The target was an NlpC/P60 domain-containing protein from Eubacteriales.

Target sequence: MAYVTWVTPATWDGKYPLPDLPAGKIWTGPYQNSEGTGYSCIGFARMVLDATYGRGSSLSKVSFSEVSPQDAFKNIKKGARVTFSRGGDQQHGLIVASKSSSGIKAYDCNVKDDNTISYYDLSWARMKEKYTGIIGGYNPSAR

Starting minibinder: VTEAERQAFLAEIERLMAEIRAPGAQPLTRADMMEHKTKYAAKAAEILEKTDDPKVVEGLRELIRVANKNFPVQ

The predicted pose of the binder on its target:
């Protein structure tokens, strides 16, 4: 079981990006927890959720051809880890830093395919363009 | 960081990219890919501790893009 040693739940101020993991920084993993070892987007999102809220309830799978991204995100909260399908076996993982009527503020790694941490707006329309649906993830745990 | 150190870092990056692209690579198991990814992550971290020079950092991004193509673990 992997440990996260740089942030504890009692000391985190609830703000993204995390101080040691700013946008623009290169992060290459590995990160290991009970789910396995990750090296880029999946590993980063696992690490951030574990270090902040921990895993709460699992997210339902949904296809964006059947449910709009906005409707799919109805019960997804700030701090959630979301795993998207890009089609086929391709995936992307991110953290929901905040949510608004127009989309989310995403916090992730390797969206540019160079292991750079990114912090950016992701509109519902753009989400539907990039991803075919949600295939997993977790809402934050209650502390 | 001196110009000589900058050139040494860039040469190391080029050497690592050549290693990834070497002819005759065999099909890799997932364990092999994880081992290679870990090796290149450690080298990137070592260089990043010694410099934040934009030219070196961009070279590291290119190395990582090449590694991600050849060792696609997430």
């Amino acid at each position: 079981m992997a440990y996260v040693t740089w942030v504890t739940p009692a000391t985190w101020d609830g703000k993204y990006p995390l101080p040691d993991l700013p946008a623009g920084k290169i992060w290459t993993g590995p990160y290991q927890n009970s789910e396995g070892t990750g090296y880029s987007c999946i590993g980063f999102a696992r690490m951030v959720l574990d270090a902040t809220y921990g895993r709460g309830s699992s997210l339902s799978k949904v296809s964006f051809s059947e449910v709009s991204p906005q409707d799919a995100f109805k019960n997804i909260k700030k701090g959630a880890r979301v795993t998207f399908s890009r089609g086929g076996d391709q995936q992307h993982g991110l953290i929901v830093a905040s949510k608004s009527s127009s989309g989310i503020k995403a916090y992730d790694c390797n969206v540019k395919d160079d292991n750079t941490i990114s912090y950016y707006d992701l509109s519902w329309a753009r989400m539907k363009e990039k991803y075919t649906g949600i295939i997993g993830g977790y809402n934050p745990s209650a502390r | 960081v001196t110009e000589a150190e900058r050139q040494a870092f860039l040469a190391e990056i080029e050497r690592l990219m050549a290693e990834i692209r070497a002819p005759g690579a065999q099909p890799l198991t997932r364990a092999d890919m994880m081992e290679h990814k870990t090796k290149y992550a450690a080298k990137a971290a070592e260089i990043l501790e010694k410099t934040d020079d934009p030219k070196v950092v961009e070279g590291l991004r290119e190395l990582i893009r090449v590694a991600n193509k050849n060792f696609p673990v997430q």

All structures and outcomes described here are predictions from a structural model, plausible but untested by experiment.

The first step made two changes to the binder, Leu60→Ile in helix 3 and Val73→Ala in the C-terminal loop. The pair came out behind in the prediction, so the starting design remained the template, the best design so far, on which each step was built. Position 60 only grazed the target's Ile26 with either side chain. Val73 had rested against the target's Tyr39, a contact the shorter alanine did not hold. Binder Thr38 picked up that tyrosine, but Lys37 and the backbone of Gln74 let go of it, and Ile64 lost the target's Ile26. Trimming the valine was the likelier cause, though neither change was tried alone.

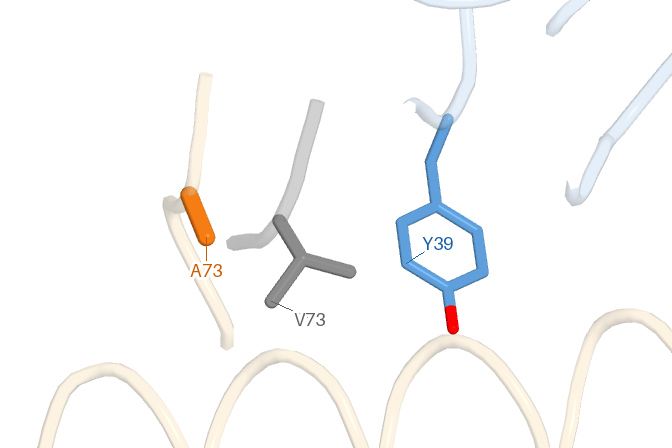
Val73→Ala beside the target's Tyr39, with the old side chain in gray, the new one in orange and target residues in blue. Dashes in these pictures mark polar contacts in a single prediction; some don't hold up in repeat predictions, and the text doesn't count them.

Arg61→Ile, in helix 3, was predicted to be severely damaging. The arginine had lain against the target's Ile26 and Asp114, formed a salt bridge with that aspartate, and hydrogen-bonded to Thr116 and the backbone of Gly24. With isoleucine, the binder could not be placed reliably. A short, branched hydrocarbon has neither the charge nor the hydrogen-bond donors for those polar links, which probably explained the loss.

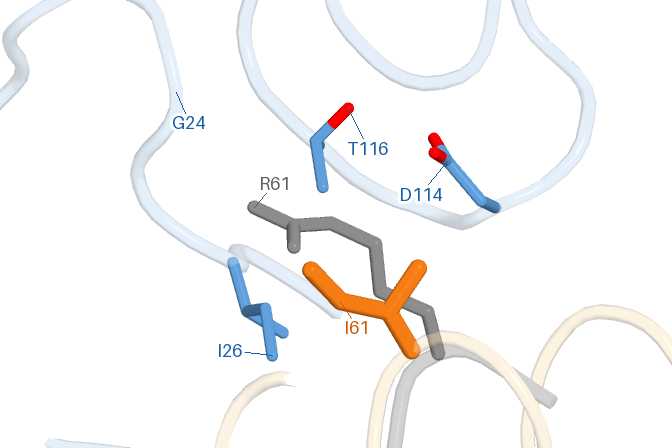
Arg61→Ile with the target's Gly24, Ile26, Asp114 and Thr116.

The next step tried Arg61→Asn, and the predicted effect was strongly negative. Again no dependable binding pose emerged. Asparagine can donate hydrogen bonds, but it is short and neutral, so polarity alone seemed insufficient. The site appeared to need the reach of arginine, its positive charge, or both.

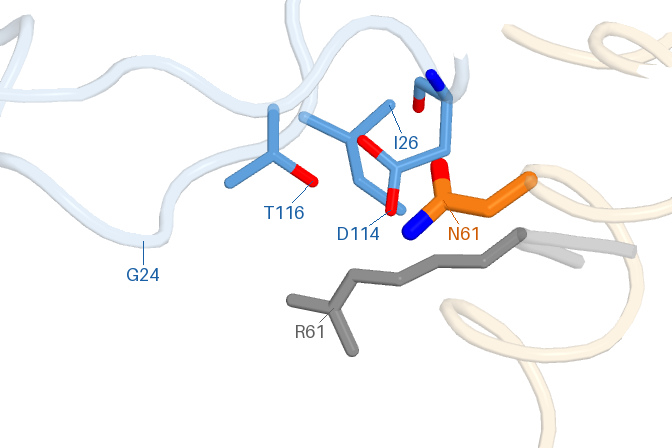
Arg61→Asn, laid onto the template's pose, with the target's Gly24, Ile26, Asp114 and Thr116.

Arg65→Leu, one turn further along helix 3, was predicted to diminish binding. Arg65 had also leaned on the target's Asp114 and paired with its charge. The leucine variant had no trustworthy pose from which to read contacts, but a hydrocarbon cannot form a salt bridge, and the acidic side chain presumably suited a basic neighbor better.

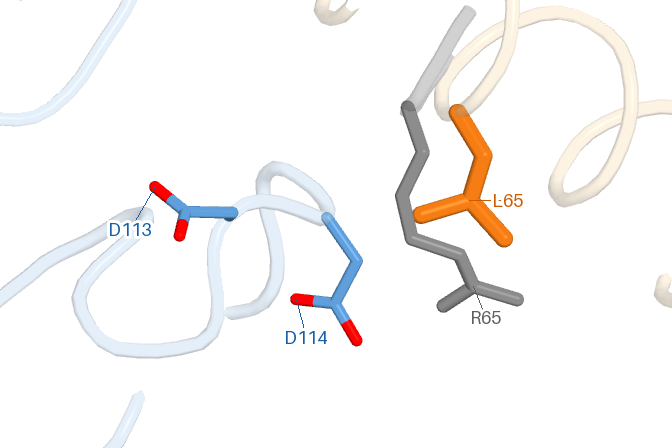
Arg65→Leu near the target's Asp113 and Asp114.

With Ala41→Phe, in helix 2, the modelled interface improved, and this design became the template. Alanine had touched only the target's Thr28, whereas phenylalanine reached Asn115 as well. The larger side chain probably filled vacant space between the target loops carrying those residues. That apparently outweighed the loss of a hydrogen bond from the backbone of binder Gln74 to the target's Ser40.

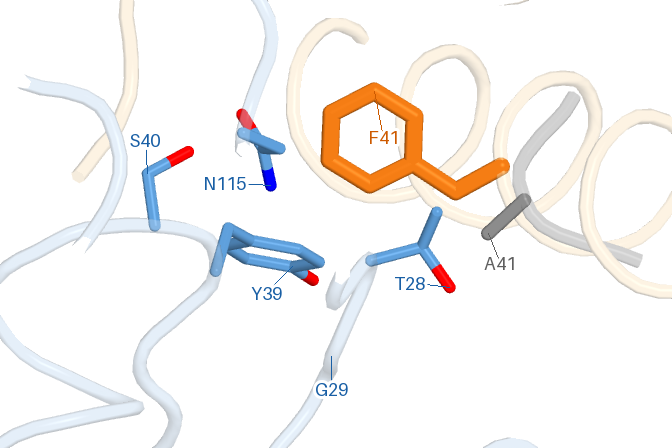
Ala41→Phe among the target's Thr28, Gly29, Tyr39, Ser40 and Asn115.

Phe41→Gln and Arg61→Asn were then made together, and the design came out far behind in the prediction. It had no reliable pose. The changes removed both the ring that lay on the target's Thr28 and Asn115 and the arginine that linked Gly24, Asp114 and Thr116. Because Arg61→Asn had been so harmful by itself, this step said little about glutamine at position 41.

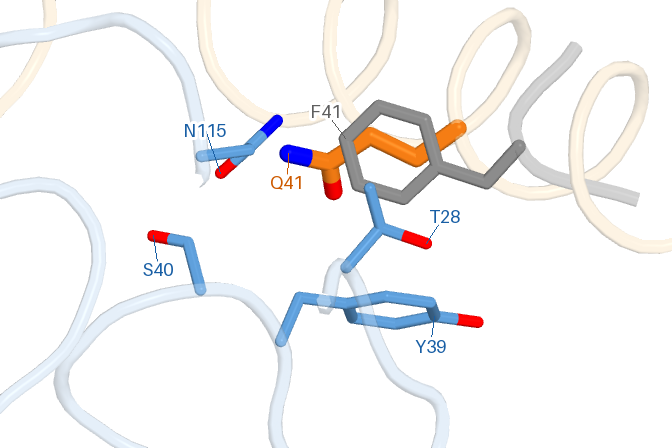
Phe41→Gln with the target's Thr28, Tyr39, Ser40 and Asn115.

Another step combined Met34→Gln in helix 2 with Arg65→Ile in helix 3, and the modelled interface deteriorated. Glutamine still lay against the target's Tyr39, but the backbone hydrogen bond that Met34 made to it in the template was gone. Isoleucine stayed in contact with the target's Asp114 without the salt bridge, and binder Arg61 lost its bond to the backbone of Gly24. The result fitted a preference for positive charge at position 65, although the two changes could not be separated.

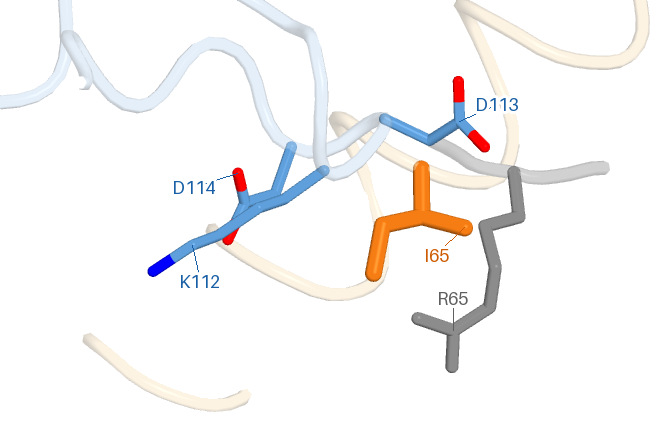
Arg65→Ile beside the target's Lys112, Asp113 and Asp114.

For Ile64→Val, in helix 3, the predicted effect was negative. Isoleucine had nestled against the target's Ile26, Asp114 and Asn115. Valine, one carbon shorter, kept the latter two but no longer reached Ile26. That hydrophobic contact seemed to matter enough for even a conservative trim to carry a cost.

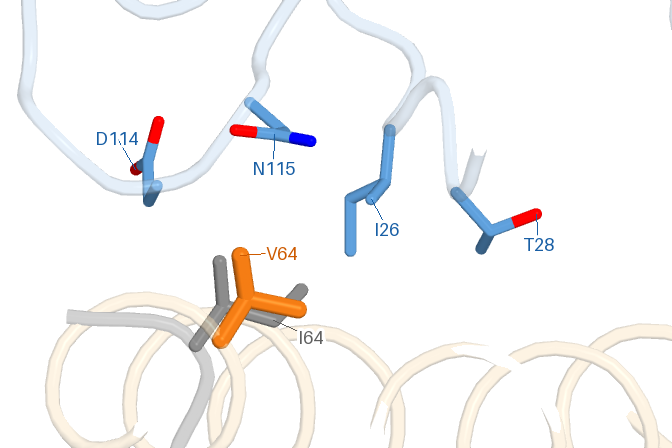
Ile64→Val with the target's Ile26, Thr28, Asp114 and Asn115.

His36→Tyr, in helix 2, was predicted to be highly damaging. Neither side chain made lasting contact with the target, and binder Gln74 even gained contact with the target's Cys41 and a backbone hydrogen bond with Gly43. The contacts did not explain the result, and an effect on the binder's own fold was only a possibility.

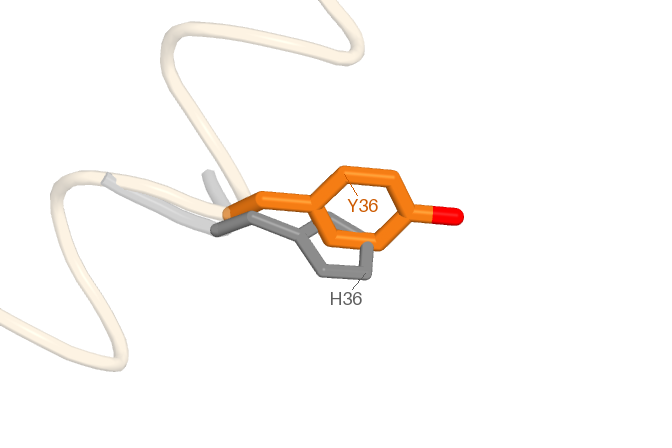
His36→Tyr, with no target residue close enough to be drawn.

Met17→Lys in helix 1 and Phe41→Met in helix 2 together came out ahead in the prediction, and both were carried into the new template. Position 17 stayed clear of the target, while methionine kept the phenylalanine's contacts with the target's Thr28 and Asn115. Elsewhere, binder Lys37 gained a hydrogen bond to Ser40, Gln74 gained a backbone hydrogen bond with Ile42, and Asp52 touched the target's Met1. Binder Met34 and Thr38 lost their hydrogen bonds to Tyr39. A flexible methionine may have let its neighbors settle better than a rigid ring did, but this step alone could not assign the credit.

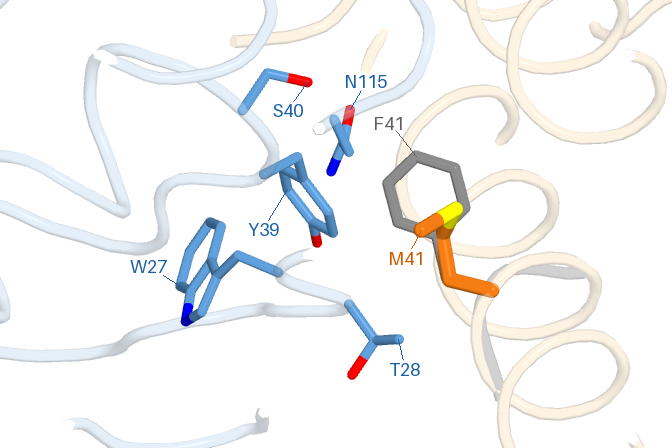
Phe41→Met among the target's Trp27, Thr28, Tyr39, Ser40 and Asn115.

Met34→Leu was predicted to diminish binding. Leucine lay against the target's Tyr39 as methionine had, but at the binder's C-terminus Gln74 lost its backbone hydrogen bonds with the target's Ile42 and Gly43. The branched side chain may have shifted the fit around the tyrosine enough to loosen that end of the binder.

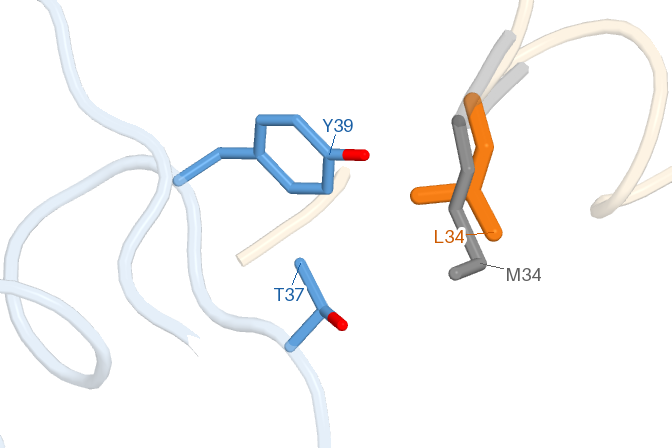
Met34→Leu beside the target's Thr37 and Tyr39.

At the same position, Met34→Glu was predicted to be advantageous, and this variant took over as the template. Glutamate also rested on the target's Tyr39, and the only other difference was that binder Asp52 no longer touched the target's Met1. No new bond accounted for the gain. Like methionine, glutamate has an unbranched stem that can lie along a ring, and its charged tip may have suited the surroundings better, but this remained conjecture.

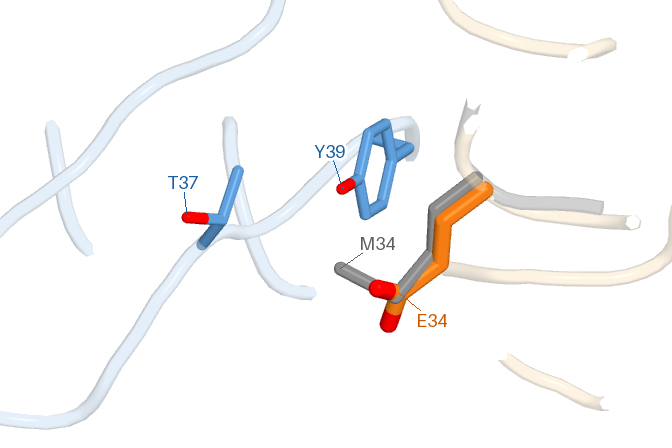
Met34→Glu beside the target's Thr37 and Tyr39.

With Ile64→Glu, the modelled interface deteriorated sharply. The binder no longer had a credible pose. Where isoleucine had fitted against the target's Ile26, Asp114 and Asn115, glutamate would have put a negative charge next to both a hydrophobic side chain and an acidic one. Poor packing and repulsion were plausible causes, and both variants at this position pointed to the value of a full-sized nonpolar residue.

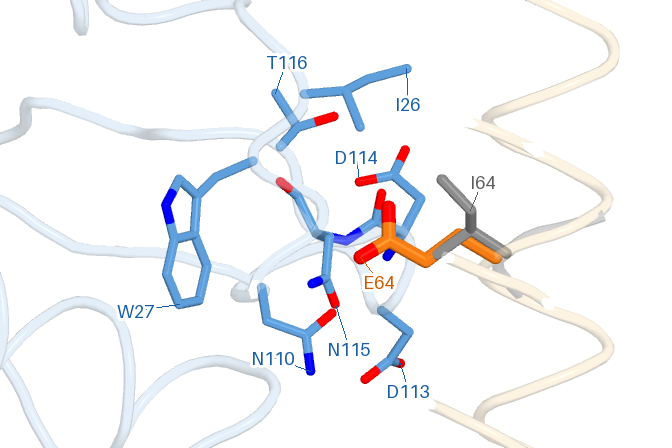
Ile64→Glu, laid onto the template's pose, with the target's Ile26, Trp27, Asn110, Asp113, Asp114, Asn115 and Thr116.

Lys37→Val, in helix 2, came out behind in the prediction. Lysine had lain along the target's Tyr39 and hydrogen-bonded to Ser40. Valine preserved the tyrosine contact but had no polar tip to offer the serine. Binder Gln74 also lost its contact with the target's Cys41 and its backbone bonds with Ile42 and Gly43, suggesting that the lysine helped hold the C-terminus in place.

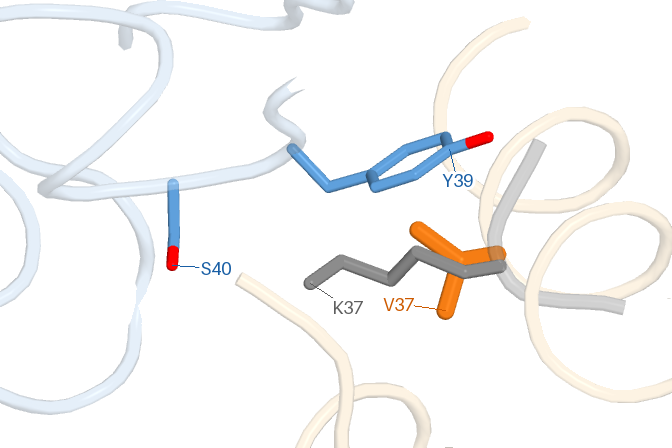
Lys37→Val with the target's Tyr39 and Ser40.

The following step paired Phe9→Leu in helix 1 with Met41→Phe, and the predicted effect was heavily negative. Position 9 had no steady contact with the target in either form. The ring at position 41 added the target's Tyr39 to Thr28 and Asn115, and binder Thr38 reached Pro30. However, Lys37 lost its hydrogen bond to the target's Ser40, while Gln74 lost its backbone bond with that serine and its contact with Cys41. The ring may have crowded this region, though the smaller residue at position 9 could also have affected the binder's fold.

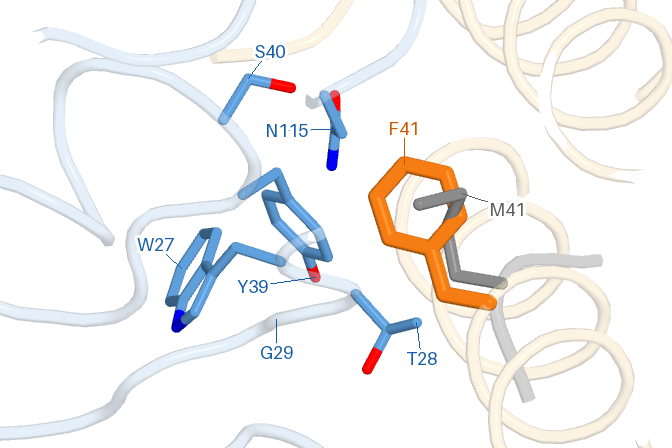
Met41→Phe among the target's Trp27, Thr28, Gly29, Tyr39, Ser40 and Asn115.

Glu34→Tyr was predicted to diminish binding greatly. The new ring still met the target's Tyr39, and further along the binder Leu48 and Glu49 gained contacts with the target's Tyr3, including a hydrogen bond from Glu49. These gains left the decline unexplained. Every side chain tried at position 34 had touched Tyr39, so that contact alone could not be what distinguished them.

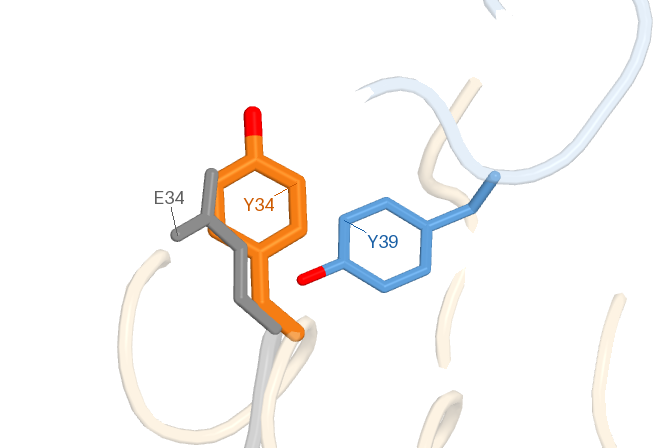
Glu34→Tyr beside the target's Tyr39.

Met41→Phe was then made on its own and came out far behind in the prediction. Phenylalanine kept the target's Thr28 but lost Asn115. Binder Leu48 gained the target's Tyr3, while Lys37 again lost its bond to Ser40, and Gln74 lost both its contact with Cys41 and its backbone bond with Ile42. This isolated methionine's advantage in the current template. Phenylalanine had done better than alanine earlier, so the site seemed to reward filling, preferably by a chain flexible enough to leave the neighboring hydrogen bonds intact.

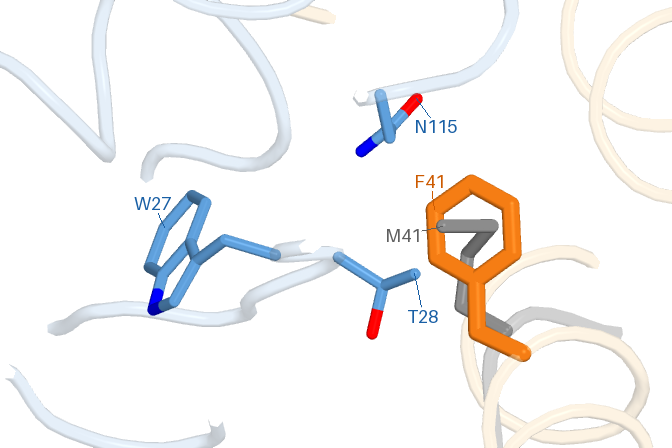
Met41→Phe with the target's Trp27, Thr28 and Asn115.

Val73→Lys, in the C-terminal loop, was predicted to be very damaging. Valine had sat against the target's Tyr39, whereas lysine found no stable partner. Binder Lys37 lost its bond to the target's Ser40, and Gln74 lost contact with Cys41. Alanine had also given up the tyrosine, so a compact hydrophobic side chain of about valine's size probably helped to seat this loop.

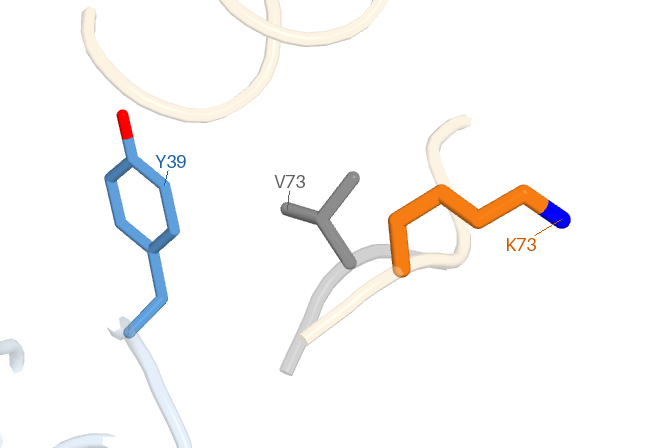
Val73→Lys beside the target's Tyr39.

The best design overall was the template produced by Met34→Glu, which differed from the start by Met17→Lys, Met34→Glu and Ala41→Met. It came out far ahead of the starting design in the prediction, and its interface was modelled with confidence. The contribution of Lys17 was never tested separately.

Final design: VTEAERQAFLAEIERLKAEIRAPGAQPLTRADMEEHKTKYMAKAAEILEKTDDPKVVEGLRELIRVANKNFPVQ

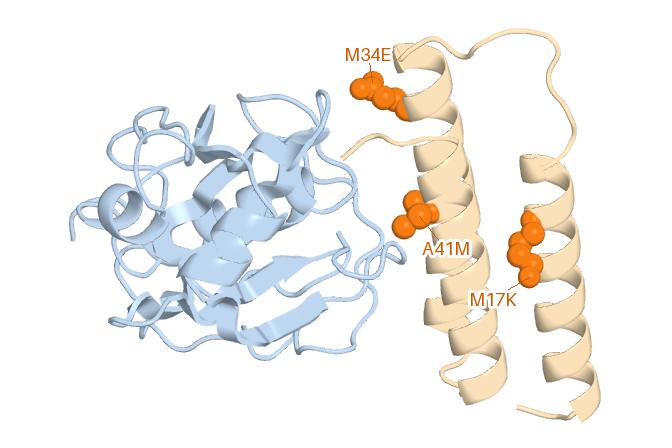
The final complex, with the target in pale blue, the binder in pale orange and the side chains that differ from the start as orange spheres.

Around the target's Asp114, the predictions favored long, positively charged side chains on binder helix 3. Arg61 linked that region to the target's Gly24, Ile26 and Thr116, and Arg65 supplied a salt bridge to the aspartate. Between them, position 64 needed a hydrophobic side chain long enough to reach the target's Ile26, as isoleucine was. Binder Asn68 hydrogen-bonded to the target's Asn110, Asn115 and the backbone of Asp113, while Ala45 and Leu48 covered Thr28 and Ile26, although these binder positions were never varied.

Against the target's Thr28 and Asn115, the predictions favored a sizeable but flexible residue at binder position 41, with methionine the best of those tried. Around the target's Tyr39 they favored glutamate at 34, a lysine at 37 able to reach Ser40, and valine at 73. The better of the compared designs often kept binder Gln74 close to the target, and in the final model its backbone hydrogen-bonded with Tyr39, Ser40, Ile42 and Gly43.

The predictions argued against replacing either arginine with a shorter neutral residue, shortening or charging position 64, putting leucine or tyrosine at 34, and giving up the side chains at 37 and 73. They also disfavored a ring in place of Met41, and tyrosine at 36 even though it did not touch the target. Extra contacts were no guarantee of a better prediction, and the favored designs generally filled the available space while preserving the polar links around it.